# Design review: an antibody Fv against a bacterial PaaI family thioesterase

The binder covers a patch of a bacterial PaaI family thioesterase where a partly hydrophobic strand runs into an acidic loop. It also reaches a loop near the N-terminus and the end of a helix.

Target sequence: MENPSLPDLENWNPGADPLMQTMGFVRLLATDPEEGRACVEFEAKRHQCHSGNVIQGGFVTGWIDNAMATAVLLKTDFERVVMSLEIKVSFYRATNPGRVVAEGWVERIGKRTAFTAGLLRTPEGEILARATSTIMLGSAGK

Starting design: VH: QVQLVQSGAEVKKPGASVKVSCKAFGYTSTKYYIHWVRQAPGQGLEWVGWIKPKNGKTNYAQKFQGRVTMTRDTSISTAYMELSRLRSDDTAVYYCARRNGRSLGLAIWGQGTMVTVSS VL: DIQMTQSPSSVSASVGDRVTIACRASESVGNRLNWYQQRPGKAPQLLIYAADYLASGVPSRFSGSGSGTDFTLTINSLQPEDFATYYCQQRKSSPQTFGGGTKLEIK

The predicted pose of the binder on its target:
Amino acid sequence: MENPSLPDLENWNPGADPLMQTMGFVRLLATDPEEGRACVEFEAKRHQCHSGNVIQGGFVTGWIDNAMATAVLLKTDFERVVMSLEIKVSFYRATNPGRVVAEGWVERIGKRTAFTAGLLRTPEGEILARATSTIMLGSAGK
Amino acid sequence: QVQLVQSGAEVKKPGASVKVSCKAFGYTSTKYYIHWVRQAPGQGLEWVGWIKPKNGKTNYAQKFQGRVTMTRDTSISTAYMELSRLRSDDTAVYYCARRNGRSLGLAIWGQGTMVTVSS
Amino acid sequence: DIQMTQSPSSVSASVGDRVTIACRASESVGNRLNWYQQRPGKAPQLLIYAADYLASGVPSRFSGSGSGTDFTLTINSLQPEDFATYYCQQRKSSPQTFGGGTKLEIK
């Protein structure tokens, strides 16, 4: 059985993951492994709209969830498995096709759980939605 | 608010070794990689390698493999770069640098350490 | 190793001018490209990361563009403090190579 290498923060490329490609991943903008914070750019595409020019809330939720989970992975140096238990999202404004930035950060972390917050914004800084999440921490299986 | 302060200038003969220190002040962390970058007089920037202070993992440019050793002492927030079997073309300013949590570039740089190798 | 080629190697310009500096990678680096400014006798300073995001405190007259292999740094309305050497750097893979630099001189 191969023992996969933990991600090397200097060489980490989330865009190689087919899931991230499906999510519309564009690039990482910032990582903070000490505080547990991530800033990730996605592209919101027209086919993700449920009506007119408005992105379906499930995609908004998925982008923020990714950033919050990434924040926990960074905080734990990728040594823990993260599984979301609860995600709550408040939608402030419609999200339209174009570039969006998801931010996530750790607010509290213990042995078995992490509590995170996050938001989705335009690249210019307009906040579109805010979220919180409770995340279960598992062993990495090493 | 993080500041990197490097050890002073060194003059060495060919064949010797040099060890440059990089001490972090302010908000420090063992999880941020310390990069080493050098610049020969009148020349461009050259990446030497990095060290992750938390676990001591290193990555060196192939050009320096076998001659460079990067270490750290986390108890005093200090990283080190040692370069052995010095030759005249190792004469350069050696910088340590690190990212901050708000970008993916080297936002925090030490002041540089001039290493002169001359007979 | 990924080679980074900057052009021009030097440029002369006047205060108020618009200057464009090019950087080309020997293979795609996506958007994993940074720009640095270095004044004489000083350490480099981060200007731009992720090809086109300004670092904190960098004036808006600086902008970056490009992806893949071809990148550009643009300085609109040059100021006296902008006369320096500029370096691109790829961070896709080790070694995280720099371009050869572009020296921007007062005309």

All structures and binding outcomes here are computational predictions, and none has been measured. Numbering is sequential along each chain. Binder residues are marked VH or VL, and unmarked residues belong to the target.

## Step 1: VH K31M/R99H/S103F

VH K31 in CDR-H1 rests on P33 and hydrogen-bonds to the backbones of P33 and K75. In CDR-H3, VH R99 lies against L9, pairs with E10 and bonds to T31, while VH S103 grazes L29, A30 and T31.

Once VH K31M/R99H/S103F is introduced, the Fv becomes a much weaker binder in the prediction. No reliable pose emerges, so lost polar bonds are only a plausible cause. The start remains the running best.

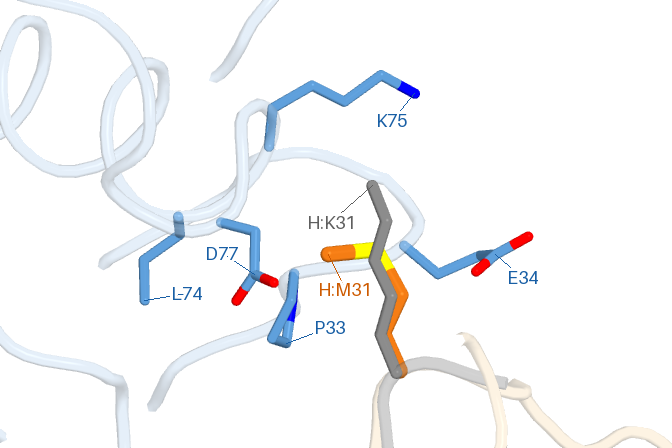
VH K31M near P33, K75 and D77, with the old side chain gray, the new one orange and target residues blue. These views use one predicted model apiece and draw its polar contacts as dashes; only those that persist from model to model count as bonds in the text.

## Step 2: VH R99F/G101S and VL Y53R

VH R99 engages L9, E10 and T31, and VH G101 skims A30 through D32. VL Y53 in CDR-L2 covers R27 and L29 and hydrogen-bonds to E41.

This variant is predicted to bind far less tightly than the running best and is dropped. Its placement is uncertain. Phenylalanine cannot form a salt bridge with E10, and arginine might repel R27, but neither effect is isolated.

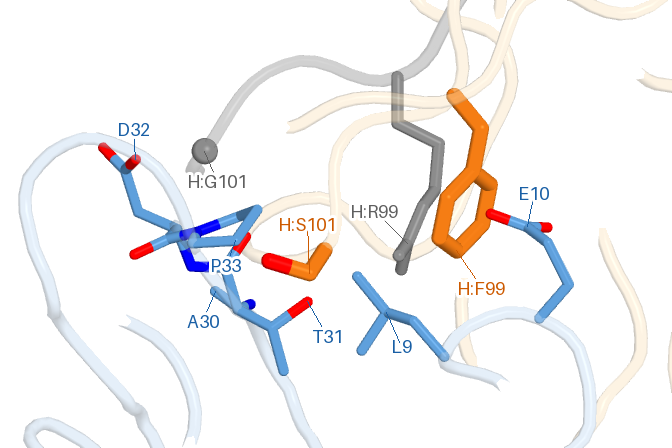
VH R99F/G101S laid onto the earlier design's pose, near L9, E10, T31 and D32.

## Step 3: VH Y27F/L104N

VH Y27 in CDR-H1 lies against E34 and E35, hydrogen-bonding to the latter. VH L104 in CDR-H3 covers strand residues L28, L29 and A30.

VH Y27F/L104N is flagged for a large predicted affinity loss and set aside. The complex cannot be modelled with confidence. A polar amide probably suits the hydrophobic strand poorly, though the missing tyrosine hydroxyl may also matter.

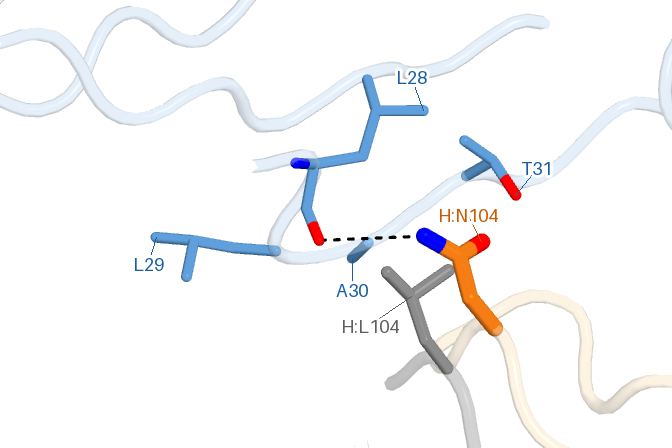
VH L104N beside L28, L29, A30 and T31.

## Step 4: VH Y32Q/R99H/G101N

VH Y32 in CDR-H1 sits against D32 and P33 and hydrogen-bonds to D32. VH R99 links E10 and T31, and VH G101 brushes A30 through D32.

With these edits introduced, predicted affinity falls sharply, and the start stays in place. VH Q32 keeps only P33, VH H99 scarcely reaches E10, and VH N101 leans on D32. VH Y27 also loses its bond to E35. Poorer pairing with the target's acidic groups is the likely shared cost.

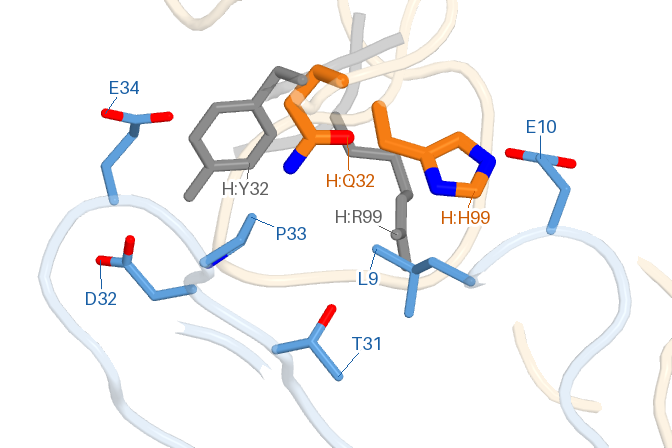
VH Y32Q/R99H near E10, T31, D32 and P33.

## Step 5: VL K92N

VL K92 in CDR-L3 has no lasting contact with the target.

Once VL K92N is introduced, the Fv is predicted to bind more tightly and becomes the running best. The asparagine only grazes N11, but VL S94 now hydrogen-bonds to N11 and VL Q96 to the E10 backbone, while VH Y33 loses its bond to D8. The benefit may be indirect, through better seating of CDR-L3.

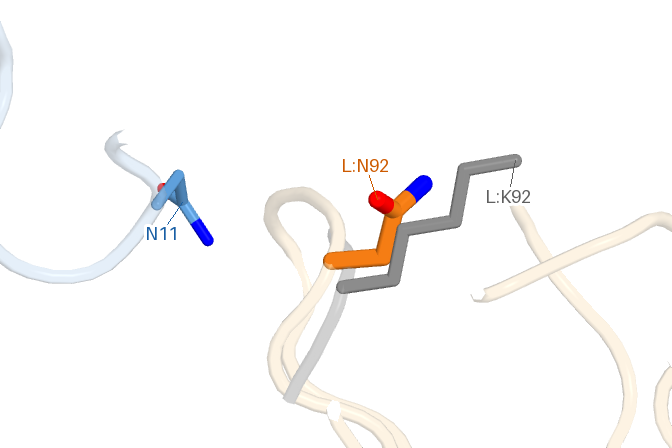
VL K92N beside N11.

## Step 6: VL R32K

VL R32 in CDR-L1 hydrogen-bonds to N13.

The VL R32K variant is predicted to bind less tightly than the running best and is not kept. Lysine merely brushes W12 and N13. Bonds to D8 and E10 appear elsewhere, but VH R99 loses the T31 backbone and some VH packing disappears. Since the charge is unchanged, side-chain geometry or these wider shifts may be responsible.

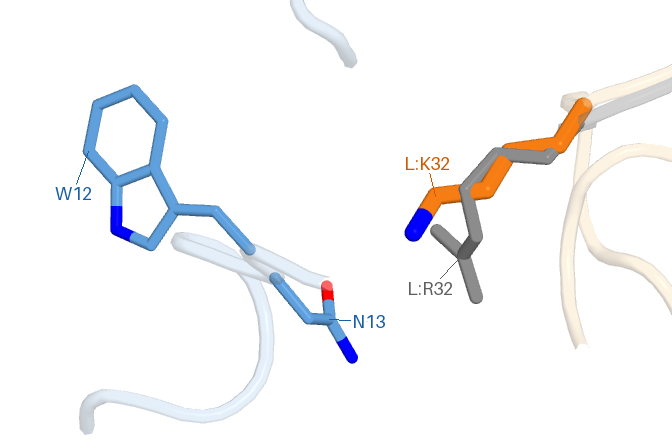
VL R32K beside W12 and N13.

## Step 7: VL N31Y/A55H

VL N31 in CDR-L1 rests on R27, and VL A55 in CDR-L2 makes no consistent contact.

With VL N31Y/A55H introduced, computed affinity rises, and both edits carry forward. VL Y31 spans V26 and R27 and hydrogen-bonds to the target's R99, while VL H55 finds no steady partner. VH Y33 regains D8, although the VH Y27 bond to E35 and the VH R99 salt bridge lapse. The tyrosine's broader coverage is a plausible explanation, but this step does not separate the edits.

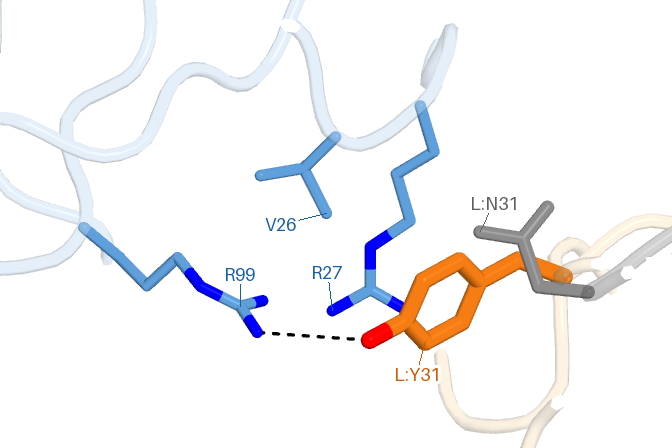
VL N31Y beside target residues V26, R27 and R99.

## Step 8: VL Y31D

VL Y31 covers V26 and R27 and bonds to the target's R99.

VL Y31D draws a flag for a large loss of predicted affinity, so tyrosine stays. Aspartate lies against R27 and forms a salt bridge with it, but gives up the other partners. This suggests that the ring's reach and packing are worth more here than a complementary charge.

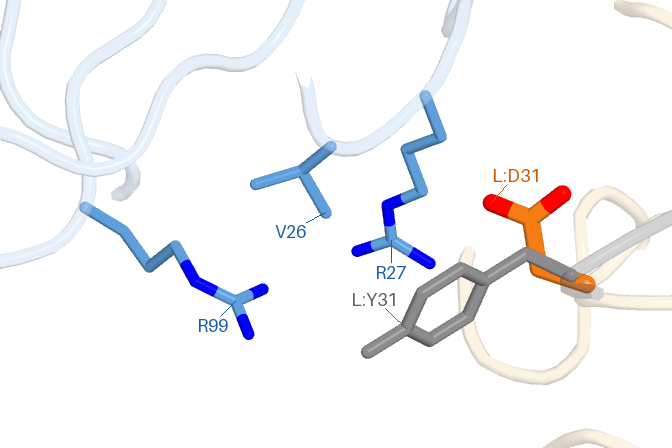
VL Y31D beside target residues V26, R27 and R99.

## Step 9: VH R99S

In the running best, VH R99 hydrogen-bonds to both the side chain and the backbone of T31.

Once VH R99S is introduced, modelled binding weakens, and arginine is retained. Serine holds no steady contact, and added packing by VH Y27 on E34 and VH L104 on T31 does not compensate. Serine is probably too short to reach the target from the base of CDR-H3.

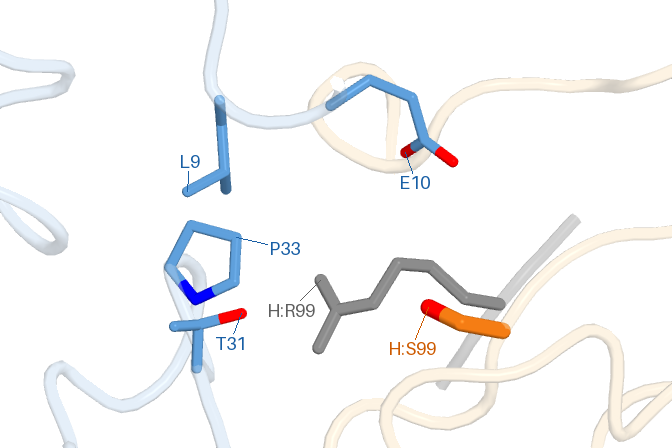
VH R99S near L9, E10, T31 and P33.

## Step 10: VH Y32R/L104S

VH Y32 bonds to D32 and rests on P33, while VH L104 covers L28 through A30.

The VH Y32R/L104S variant is expected to bind far less tightly than the running best and is discarded. VH R32 bonds to the T31 backbone, and VH S104 makes a main-chain hydrogen bond with L29. VH R99 regains its E10 salt bridge, but those to D77 and E79 break. The new bonds apparently cannot replace the packing lost at both positions.

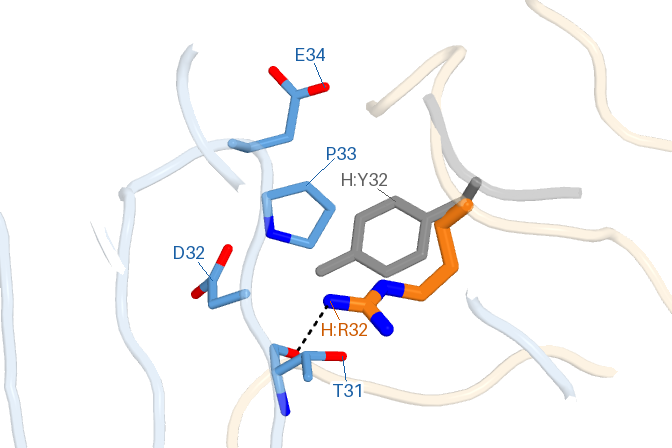
VH Y32R beside T31, D32, P33 and E34.

## Step 11: VH K57Q/L104M and VL R32N

VH K57 in CDR-H2 forms a salt bridge with D8, and VH L104 covers L28 through A30. VL R32 rests against N13 and hydrogen-bonds to it.

With these edits introduced, predicted affinity rises, and all three enter the running best. VH M104 covers the same strand residues, while VH Q57 and VL N32 have no stable partners. VH R99 recovers its E10 salt bridge and CDR-H1 gains packing on D32 and E34, though VH K54 loses E79. The Fv may settle better overall, but no single edit can take the credit.

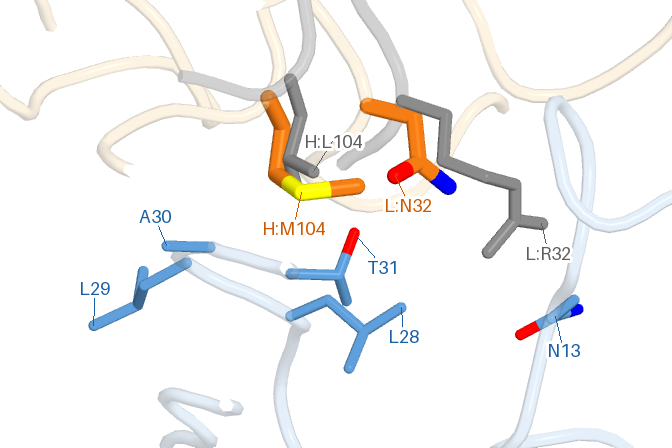
VH L104M and VL R32N with N13, L28, L29 and A30.

## Step 12: VH K31L/G101R/M104L

VH K31 bonds to the P33 and K75 backbones, VH G101 skims A30 through D32, and VH M104 lies on the strand.

The flag on VH K31L/G101R/M104L is a predicted affinity loss, and the edits are dropped. VH L31 touches P33 and D77 without the backbone bonds, VH R101 pairs with D32 and E35, and VH L104 covers L28 through T31. VH Y32 shifts from D32 to E34, and VH S29 loses its E34 bond. Disturbing CDR-H1 may cost more than the new salt bridges return.

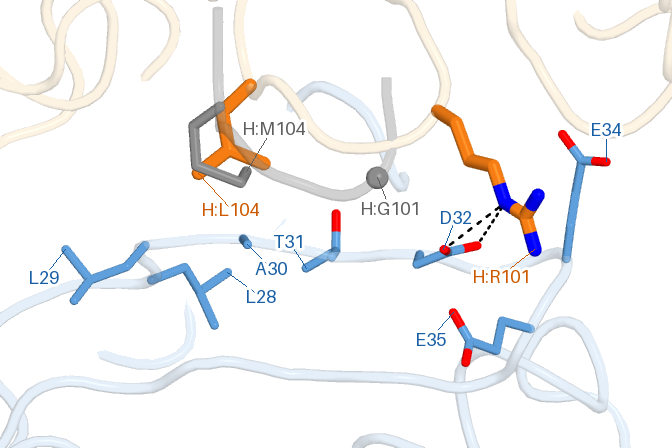
VH G101R/M104L along L28 through D32, with E34 and E35.

## Step 13: VH Y27R/K54H

VH Y27 lies against E34 and E35 and bonds to E35. VH K54 in CDR-H2 forms a salt bridge with D77.

Once VH Y27R/K54H is introduced, predicted binding is neither tighter nor weaker, and the running best stands. VH R27 pairs with E35, VH H54 only brushes D77 and E79, and VH K31 picks up a salt bridge to D77. The gains and losses may simply cancel.

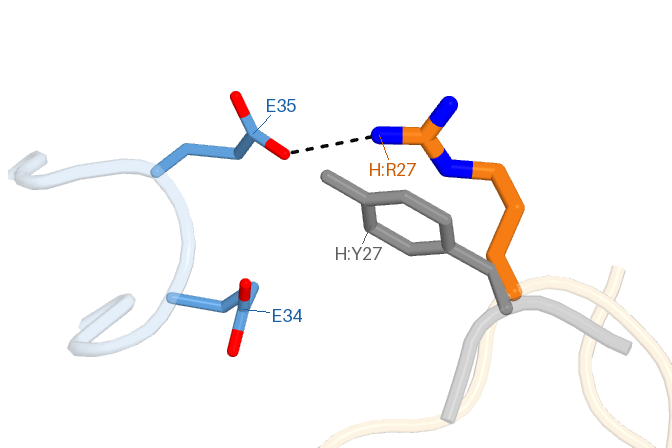
VH Y27R beside E34 and E35.

## Step 14: VL S93T

VL S93 in CDR-L3 makes glancing contact with N11.

The VL S93T variant is computed to bind about as tightly as the running best and is not adopted. Threonine touches N11 just as lightly, so its extra methyl group seems to find little to do.

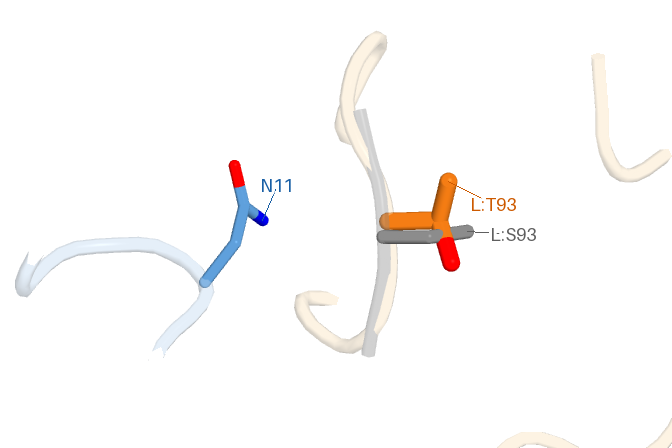
VL S93T beside N11.

## Step 15: VH Y32H

VH Y32 hydrogen-bonds to D32 and sits against D32 and P33.

VH Y32H is flagged as making little difference to predicted affinity, and tyrosine stays. Histidine reproduces those contacts. Elsewhere, VH K31 replaces VH K52 in pairing with D77, and VH M104 adds a main-chain bond to L29. Either ring, able to both pack and hydrogen-bond, appears sufficient.

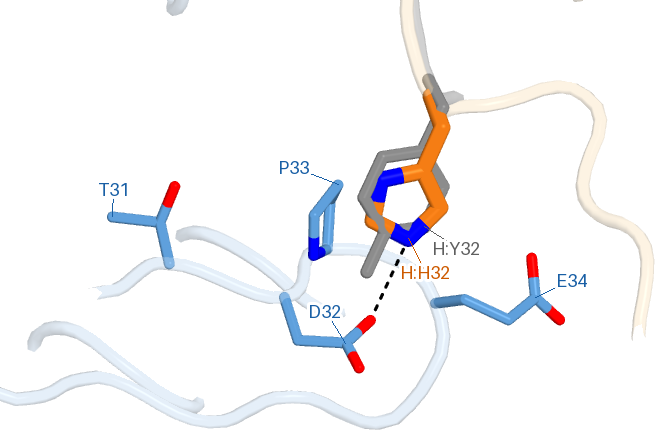
VH Y32H beside T31, D32, P33 and E34.

## Step 16: VL A50D

VL A50 in CDR-L2 hydrogen-bonds to R27 through its own backbone.

With VL A50D introduced, modelled affinity falls, so alanine is kept. Aspartate preserves that bond but gains no salt bridge. VH Y32 loses its packing on D32 and VH Y33 its bond to the L9 backbone, although a like-charge approach between VH R102 and R37 also disappears. The local contacts do not explain the loss, but an unpaired charge may shift the pose.

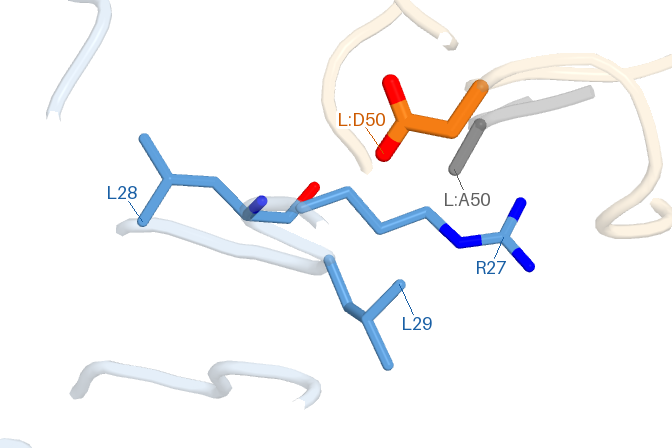
VL A50D beside R27, L28 and L29.

## The resulting design

The overall best is the step 11 design, predicted to bind far more tightly than the start, with a confidently modelled interface. It carries VH K57Q/L104M and VL N31Y/R32N/A55H/K92N.

Final design: VH: QVQLVQSGAEVKKPGASVKVSCKAFGYTSTKYYIHWVRQAPGQGLEWVGWIKPKNGQTNYAQKFQGRVTMTRDTSISTAYMELSRLRSDDTAVYYCARRNGRSMGLAIWGQGTMVTVSS VL: DIQMTQSPSSVSASVGDRVTIACRASESVGYNLNWYQQRPGKAPQLLIYAADYLHSGVPSRFSGSGSGTDFTLTINSLQPEDFATYYCQQRNSSPQTFGGGTKLEIK

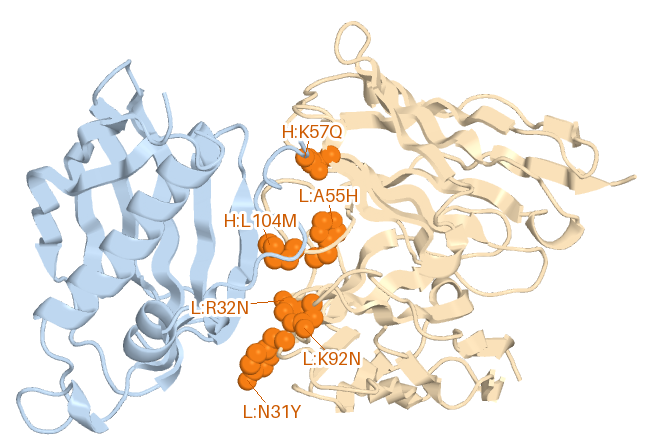
The whole final complex, with the target pale blue, the binder pale orange and side chains that differ from the start as orange spheres.

## What this target wants

Along the strand, the predictions favor hydrophobic and aromatic cover: methionine or leucine at VH 104 over L28 through A30, and tyrosine at VL 31 across V26 and R27. VL Y49 and VL Y53 add packing on L29, and VL D52 pairs with R27, though none is tested alone.

Around the acidic loops, they favor arginine at VH 99 to reach E10 and T31, and tyrosine or histidine at VH 32 against D32 and P33. VH K31 supplies bonds to the target backbone, and D77 can pair with any of several VH lysines. Asparagine is preferred to lysine at VL 92, probably helping its neighbors reach E10 and N11.

The predictions argue against aspartate at VL 31 or VL 50, despite the nearby R27, and against shortening VH R99. Small polar residues at VH 104 also fare poorly, though they appear only alongside other edits. An added salt bridge is no assurance of better predicted binding when existing packing and hydrogen bonds are lost with it.